# Editing a minibinder against the copper chaperone PCu(A)C

Target, PCu(A)C from the Bacteroidota/Chlorobiota group: MSDPRVSPLSRLLTALLFLAAGCSGAATTPELHIEEAWARPAPFAPAVTTSPLARTAAYLTIRNTGRAADRLIGAEADVARVVELHESRIDGGVMRMRPVEHITIDPGASVTLAPGGYHLMLLDLTGPLQEGDHFTLTLNFAQRGALSTPVIVETR

Starting binder: DKEEGYNLLSAMLLFMPSKEQQIFYALLNKNPEFRKELIKILKNKKIKDEKERYEKLKKLFKKFLKKYEKEKKKQ

The predicted pose of the binder on its target:
Amino acid sequence: MSDPRVSPLSRLLTALLFLAAGCSGAATTPELHIEEAWARPAPFAPAVTTSPLARTAAYLTIRNTGRAADRLIGAEADVARVVELHESRIDGGVMRMRPVEHITIDPGASVTLAPGGYHLMLLDLTGPLQEGDHFTLTLNFAQRGALSTPVIVETR
Amino acid sequence: DKEEGYNLLSAMLLFMPSKEQQIFYALLNKNPEFRKELIKILKNKKIKDEKERYEKLKKLFKKFLKKYEKEKKKQ
């Protein structure tokens, strides 16, 4: 004897119960947002493309609206063979850069990569980057994993 | 060290004002005298102090920047 009288509401309540149980099991996680990504132009001629000068910097803001910290540990871009995390400082009246292993973004915090501070160094560019060009940058986070953003090449 | 000269120039280039950076690329791309003098400073093994190399690079660029700006004003 089939029972067509089983209420659809009973099935919905069962499904809602499973969904609610799944949601209540969520751990504290980072919630990262990449904002206002831009890169300096690198308008070198073809004769310069194989030079160690085939490099530029990218800048952005990382906002963590989540409840757990995360770390930016690497990055990639199709326009460069290598992307490094760098920090700028003045040392003895000379502007210098050094690589850093990571950049931490605490819960509820934002980190701005800007000229004179932290930046992404795009090394061994595959070609010139002109004003108005766009490319994709992928940021690798220790907890979140990979997160991509469009980047505008512009003079600021 | 060989890489230190290029790293120093790269830092100088990336942190100069964007308008000056554009002029640097124009000089690098189109001025053989600038390229020759630049390479001479970068490859000079007698310079042991990187602050000295930095000051020479600054002086070279300032010299050619002055010439460049004079020529643009005439046009």

All structures and all shifts in binding, up or down, were computed, and none was checked by experiment.

## A11W+L14W+N29T+K51H

Binder A11 and L14 lay against target M97, with L14 also meeting A57 and M121. Binder N29 hydrogen-bonded to the target's P43 and A45 backbone, and K51 touched target V94. Predicted affinity was far lower, and the starting binder remained the working design. No reliable pose emerged; two tryptophans may have crowded the first helix.

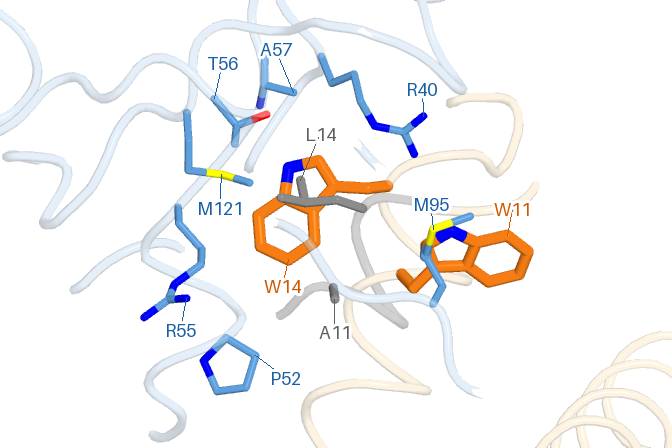
L14W and A11W near target R40, A57 and M121, with old side chains gray, new ones orange and target residues blue. Only one of the repeated predictions is pictured each time, with dashes for its possible hydrogen bonds; the text counts only contacts that most of the models share.

## S10E+L14F

Binder S10 rested on target R55, and L14 bonded through its backbone to target R40. This mutant had far lower predicted affinity and was dropped. It could not be placed with confidence, leaving the cause unclear.

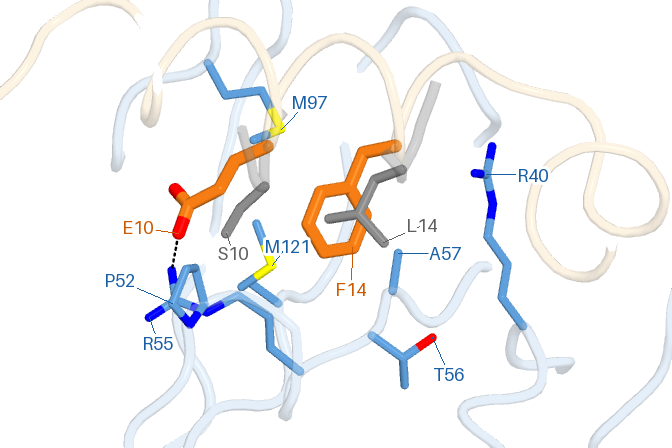
L14F and S10E near target R40, R55 and M97.

## F15N+Q21S

Binder F15 contacted target S88, M95 and G116, while Q21 hydrogen-bonded to target R40. Predicted affinity was higher, and the mutant became the working design. N15 kept M95, S21 only grazed R40, and the binder's L13 backbone gained a bond to R40. Smaller side chains may have let the helix settle, though neither edit was tested alone.

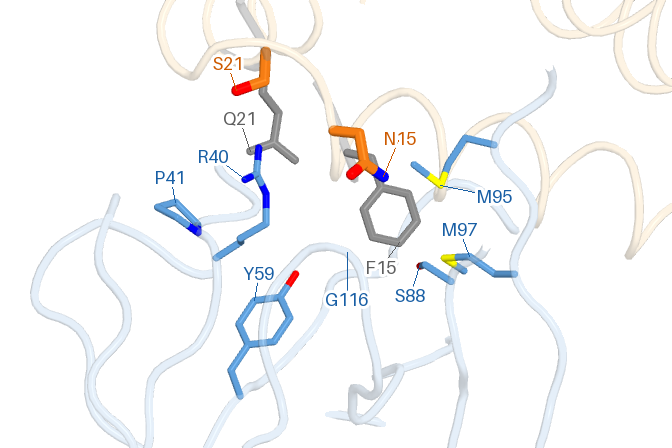
F15N and Q21S among target R40, S88, M95 and G116.

## E50D

Binder E50, in the fourth helix, only brushed target R96. Shortening it left predicted affinity essentially unchanged, and the edit was not kept. D50 formed a salt bridge with R96, perhaps too exposed to water to add much.

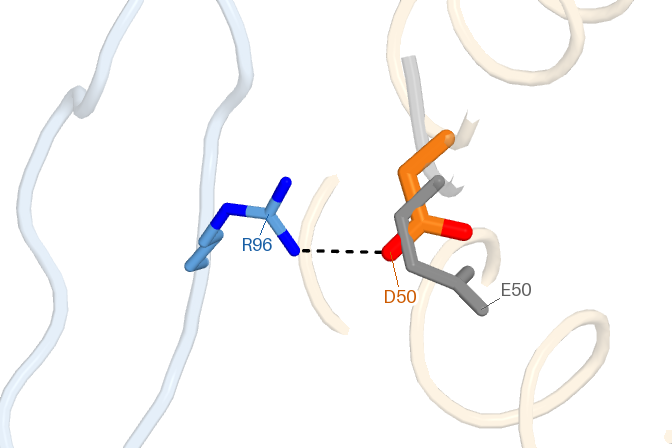
E50D beside target R96.

## S10N+L14Q+S18K+L42R

Binder S10 skimmed target R55 and M97, L14 lay on A57 and M97, and S18 met T155; binder L42 had no lasting target contact. The mutant was discarded, with far lower predicted affinity. Its pose was uncertain, but polar replacements for two leucines could have harmed both interface and fold.

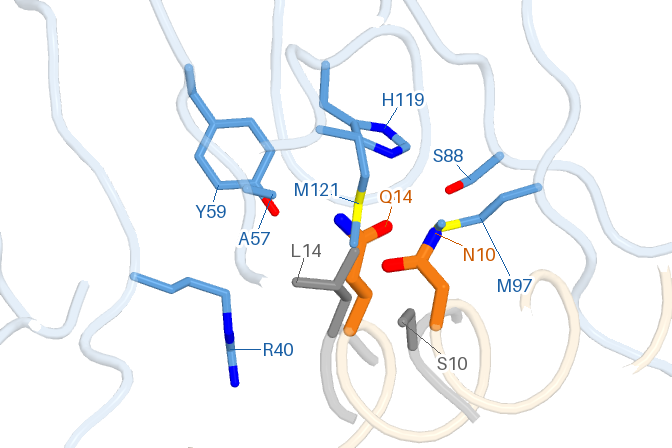
L14Q and S10N, overlaid on the earlier design's pose, near target R40, A57 and M97.

## L14S+N29E

Binder L14 covered target A57 and M97, and N29 bonded to the target's P43 and A45 backbone. Predicted affinity came out lower, so neither edit stayed. S14 made backbone bonds to target R40 and Y59 but lost the nonpolar contacts, while E29 retained only target F44. Either loss could have been responsible.

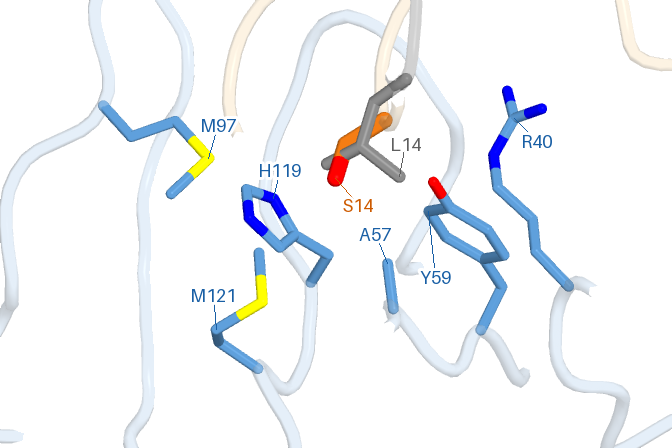
L14S near target R40, A57, Y59 and M97.

## S10V

Binder S10 made only glancing contact with target R55 and M97. Valine gave higher predicted affinity and joined the working design. V10 settled against R55, probably using the arginine's aliphatic stem as a nonpolar surface. Binder Y54 also gained target M95, although N29 lost its hold on target P43 and F44.

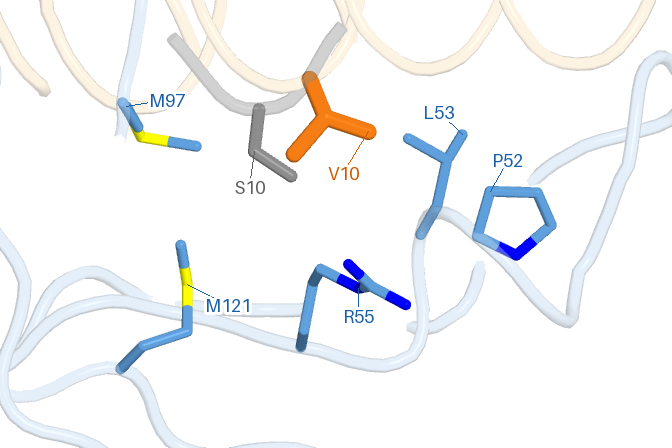
S10V near target P52, R55 and M97.

## L13I

Binder L13 engaged target R40 through a backbone hydrogen bond. With isoleucine, predicted affinity was higher, and the edit was carried forward. I13 made the same bond, so the contacts did not explain the gain.

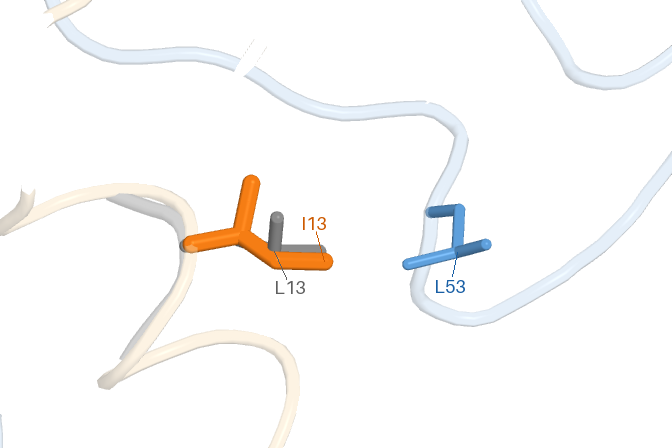
L13I beside target L53.

## N29M+Y54V

Binder N29 now hardly reached target P46, while Y54 lay across target V94 and M95. Far lower predicted affinity ruled this pair out. M29 found target F44 and L53, but V54 lost M95, and binder V10 and N15 let go of target R55 and S88, respectively. Removing the aromatic ring may have loosened the wider interface.

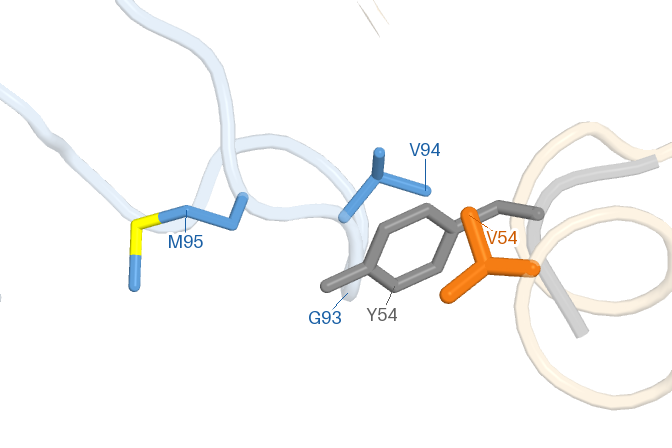
Y54V near target G93, V94 and M95.

## N15M

Binder N15 by now hydrogen-bonded to target S88 and the G116 backbone, besides touching M95. Methionine made predicted affinity far lower, so asparagine stayed. M15 kept only M95, the pose shifted, and binder L14 lost its backbone bonds to target R40 and Y59. Given the earlier phenylalanine, this site seemed to prefer a compact polar group to a larger hydrophobic one.

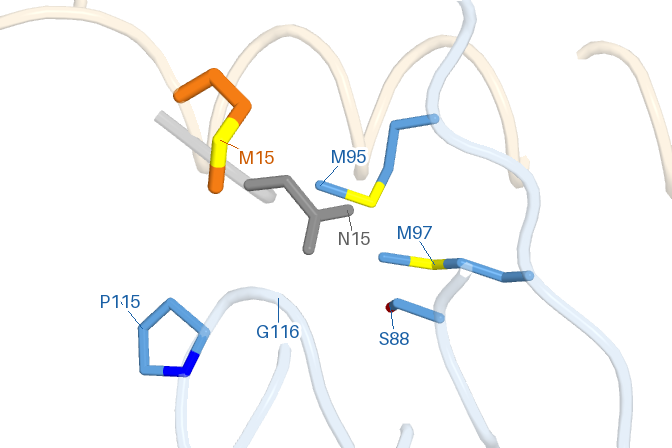
N15M near target S88, M95 and G116.

## G5A

Binder G5 had no persistent contact with the target. Predicted affinity was about the same, and glycine was retained. A5 made no steady contact either, and any benefit to the helix did not show.

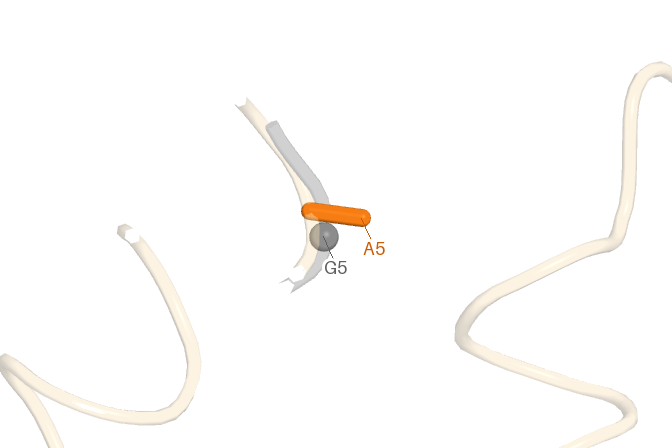
G5A, with no target residue close enough to draw.

## V10L+L14W

Binder V10 touched target P52 and R55, and L14 nestled against T56, M97 and M121. Enlarging both led to far lower predicted affinity, and the mutant was set aside. L10 met target L53 and R55, and W14 reached more of the target, including H119. However, backbone bonds from binder residue 14 to target Y59 and from M16 to target R40 vanished, as did the N15 bond to target S88. The bulk probably displaced these polar anchors.

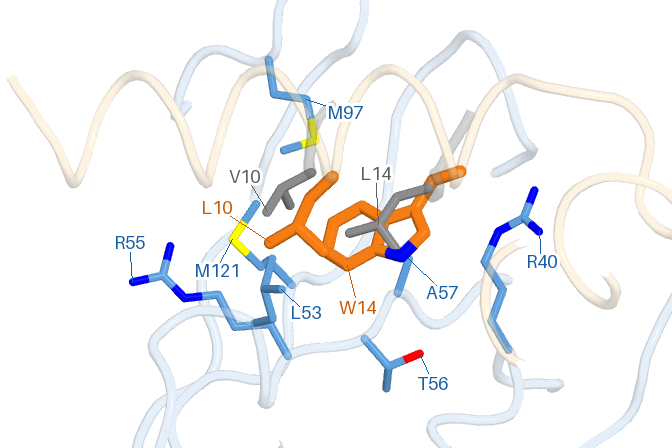
L14W and V10L near target R40, R55, M97 and M121.

## D1S+S18G+Q22L+E50D

Binder D1 made no steady contact, S18 met target T155 and R156, Q22 bonded to the target's P41 backbone, and E50 now paired with target R96. Predicted affinity was higher, and all four edits entered the working design.

S1 stayed free, G18 bonded backbone to backbone with R156, and D50 kept the salt bridge. L22 lay against target P41, P43 and T155, and binder Y25 regained target F44. Leucine plausibly suited the nonpolar proline rings, but its share could not be isolated.

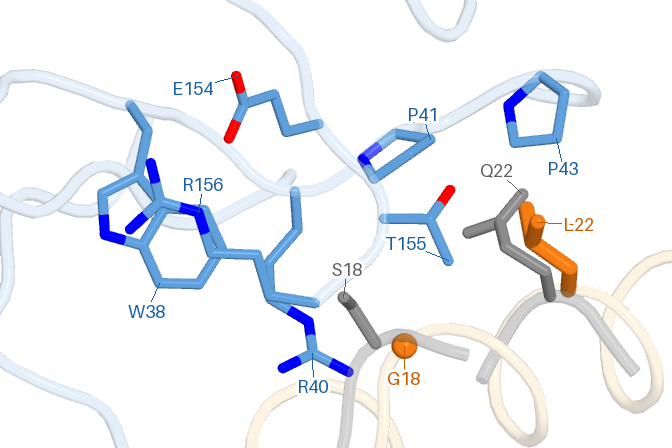
Q22L and S18G near target P41, P43, T155 and R156.

## L8W+I13W+L14T+D50E

Binder L8 skirted target V94, M95 and R96, I13 bonded to R40, L14 touched M97 and its neighbors, and D50 paired with R96. The combination had far lower predicted affinity and was abandoned. W8 reached V94 and E50 kept the salt bridge. W13 traded its R40 bond for target R55 and T56, and T14 lost M97, suggesting a poorly seated first helix.

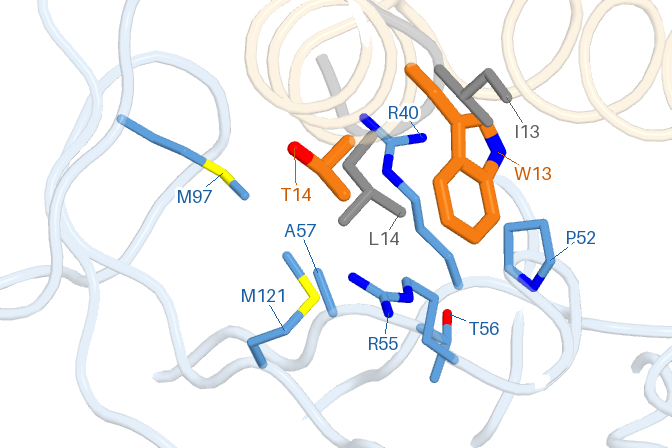
L14T and I13W near target R40, R55, T56 and M97.

## M16R

Binder M16, in a loop, held target R40 by a backbone bond. Predicted affinity hardly moved, and the edit was left out. R16 preserved that bond, which needs no particular side chain. Elsewhere, a new salt bridge from binder E3 to target R55 may have offset L14 losing target Y59 and M97.

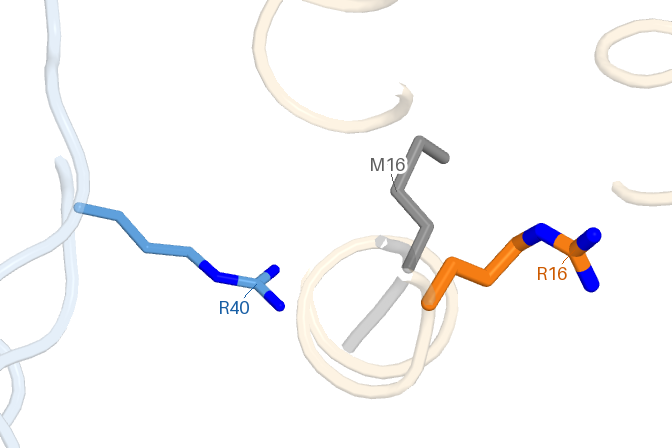
M16R beside target R40.

## L14E+Y25D

Binder L14 sat against target R40, T56, M97 and M121, and Y25 against P43 and F44. The two acids gave lower predicted affinity and were not adopted. E14 formed a salt bridge with R40 but left T56 and M97, while D25 exchanged P43 for target L53. The new ion pair probably could not repay the cost of putting charges on nonpolar surfaces.

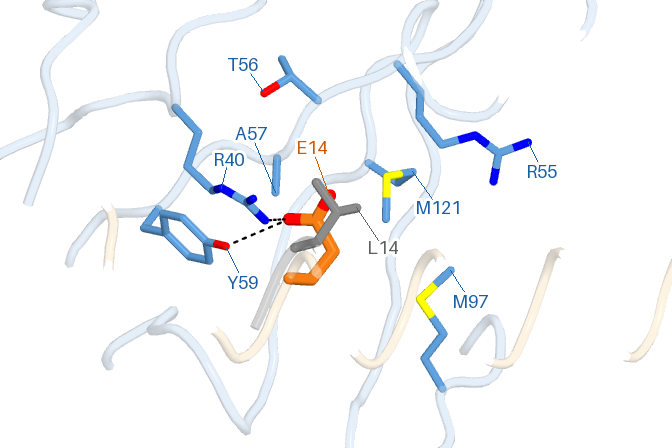
L14E near target R40, Y59, M97 and M121.

## L14M+M16I+L22F+D50S

Binder L14 and M16 both bonded to target R40, L22 spanned target P41, P43 and T155, and D50 paired with target R96. Predicted affinity was far lower, leaving the working design intact. M14 and I16 kept their backbone bonds, but F22 touched only P43, S50 lost the salt bridge, and binder S21 lost a hydrogen bond to R40. These losses may have added up.

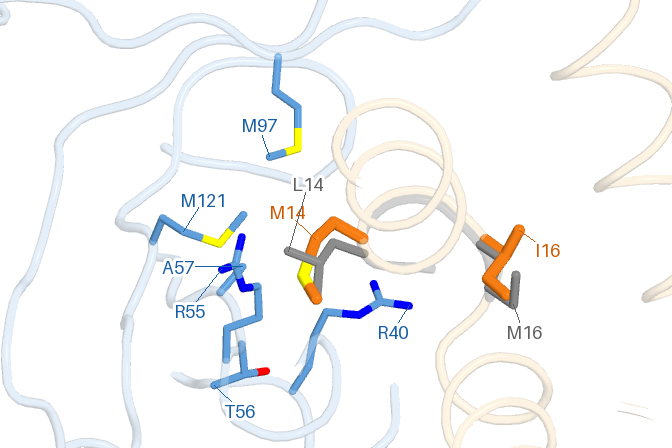
L14M and M16I near target R40, M97 and M121.

## The final design

The best design carried D1S+S10V+L13I+F15N+S18G+Q21S+Q22L+E50D. Its predicted affinity was far higher than the starting binder's, and its interface was modelled with confidence.

Final binder: SKEEGYNLLVAMILNMPGKESLIFYALLNKNPEFRKELIKILKNKKIKDDKERYEKLKKLFKKFLKKYEKEKKKQ

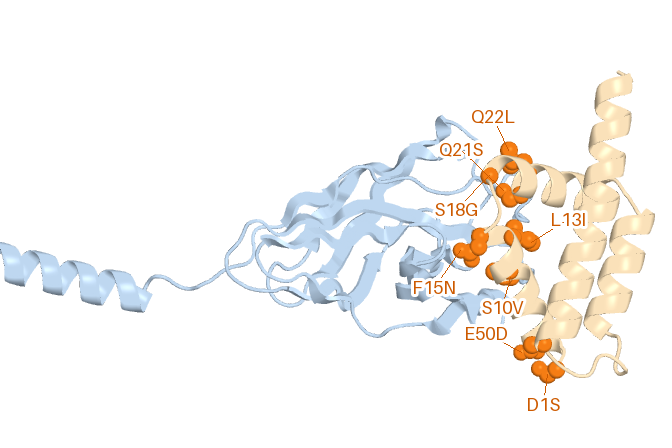
The final complex, with the target pale blue, the binder pale orange and side chains that differ from the start as orange spheres.

## What the predictions favored

The models centered on target R40, held by the backbone of binder residues 13, 14 and 16 and by S21. Around it, they favored modest nonpolar side chains on the binder: valine at 10 against target R55 and M97, isoleucine at 13, and leucine at 14 against target M97 and M121. Every mutant replacing L14 had lower predicted affinity, though each carried other edits too. Position 15 called for a compact hydrogen-bonding residue, with asparagine reaching target S88 and G116.

Farther out, the favored binder placed G18 by target R156, L22 and Y25 along the target's P41 to F44 loop, Y54 on target V94 and M95, and an acid at 50 by target R96. The predictions argued against a large hydrophobe at 15 and, less directly, against aromatic bulk at 11, 13 or 14 and polar replacements at 14 or 25. Extra contacts did not raise predicted affinity when the hydrogen bonds to target R40, Y59 and S88 were disturbed.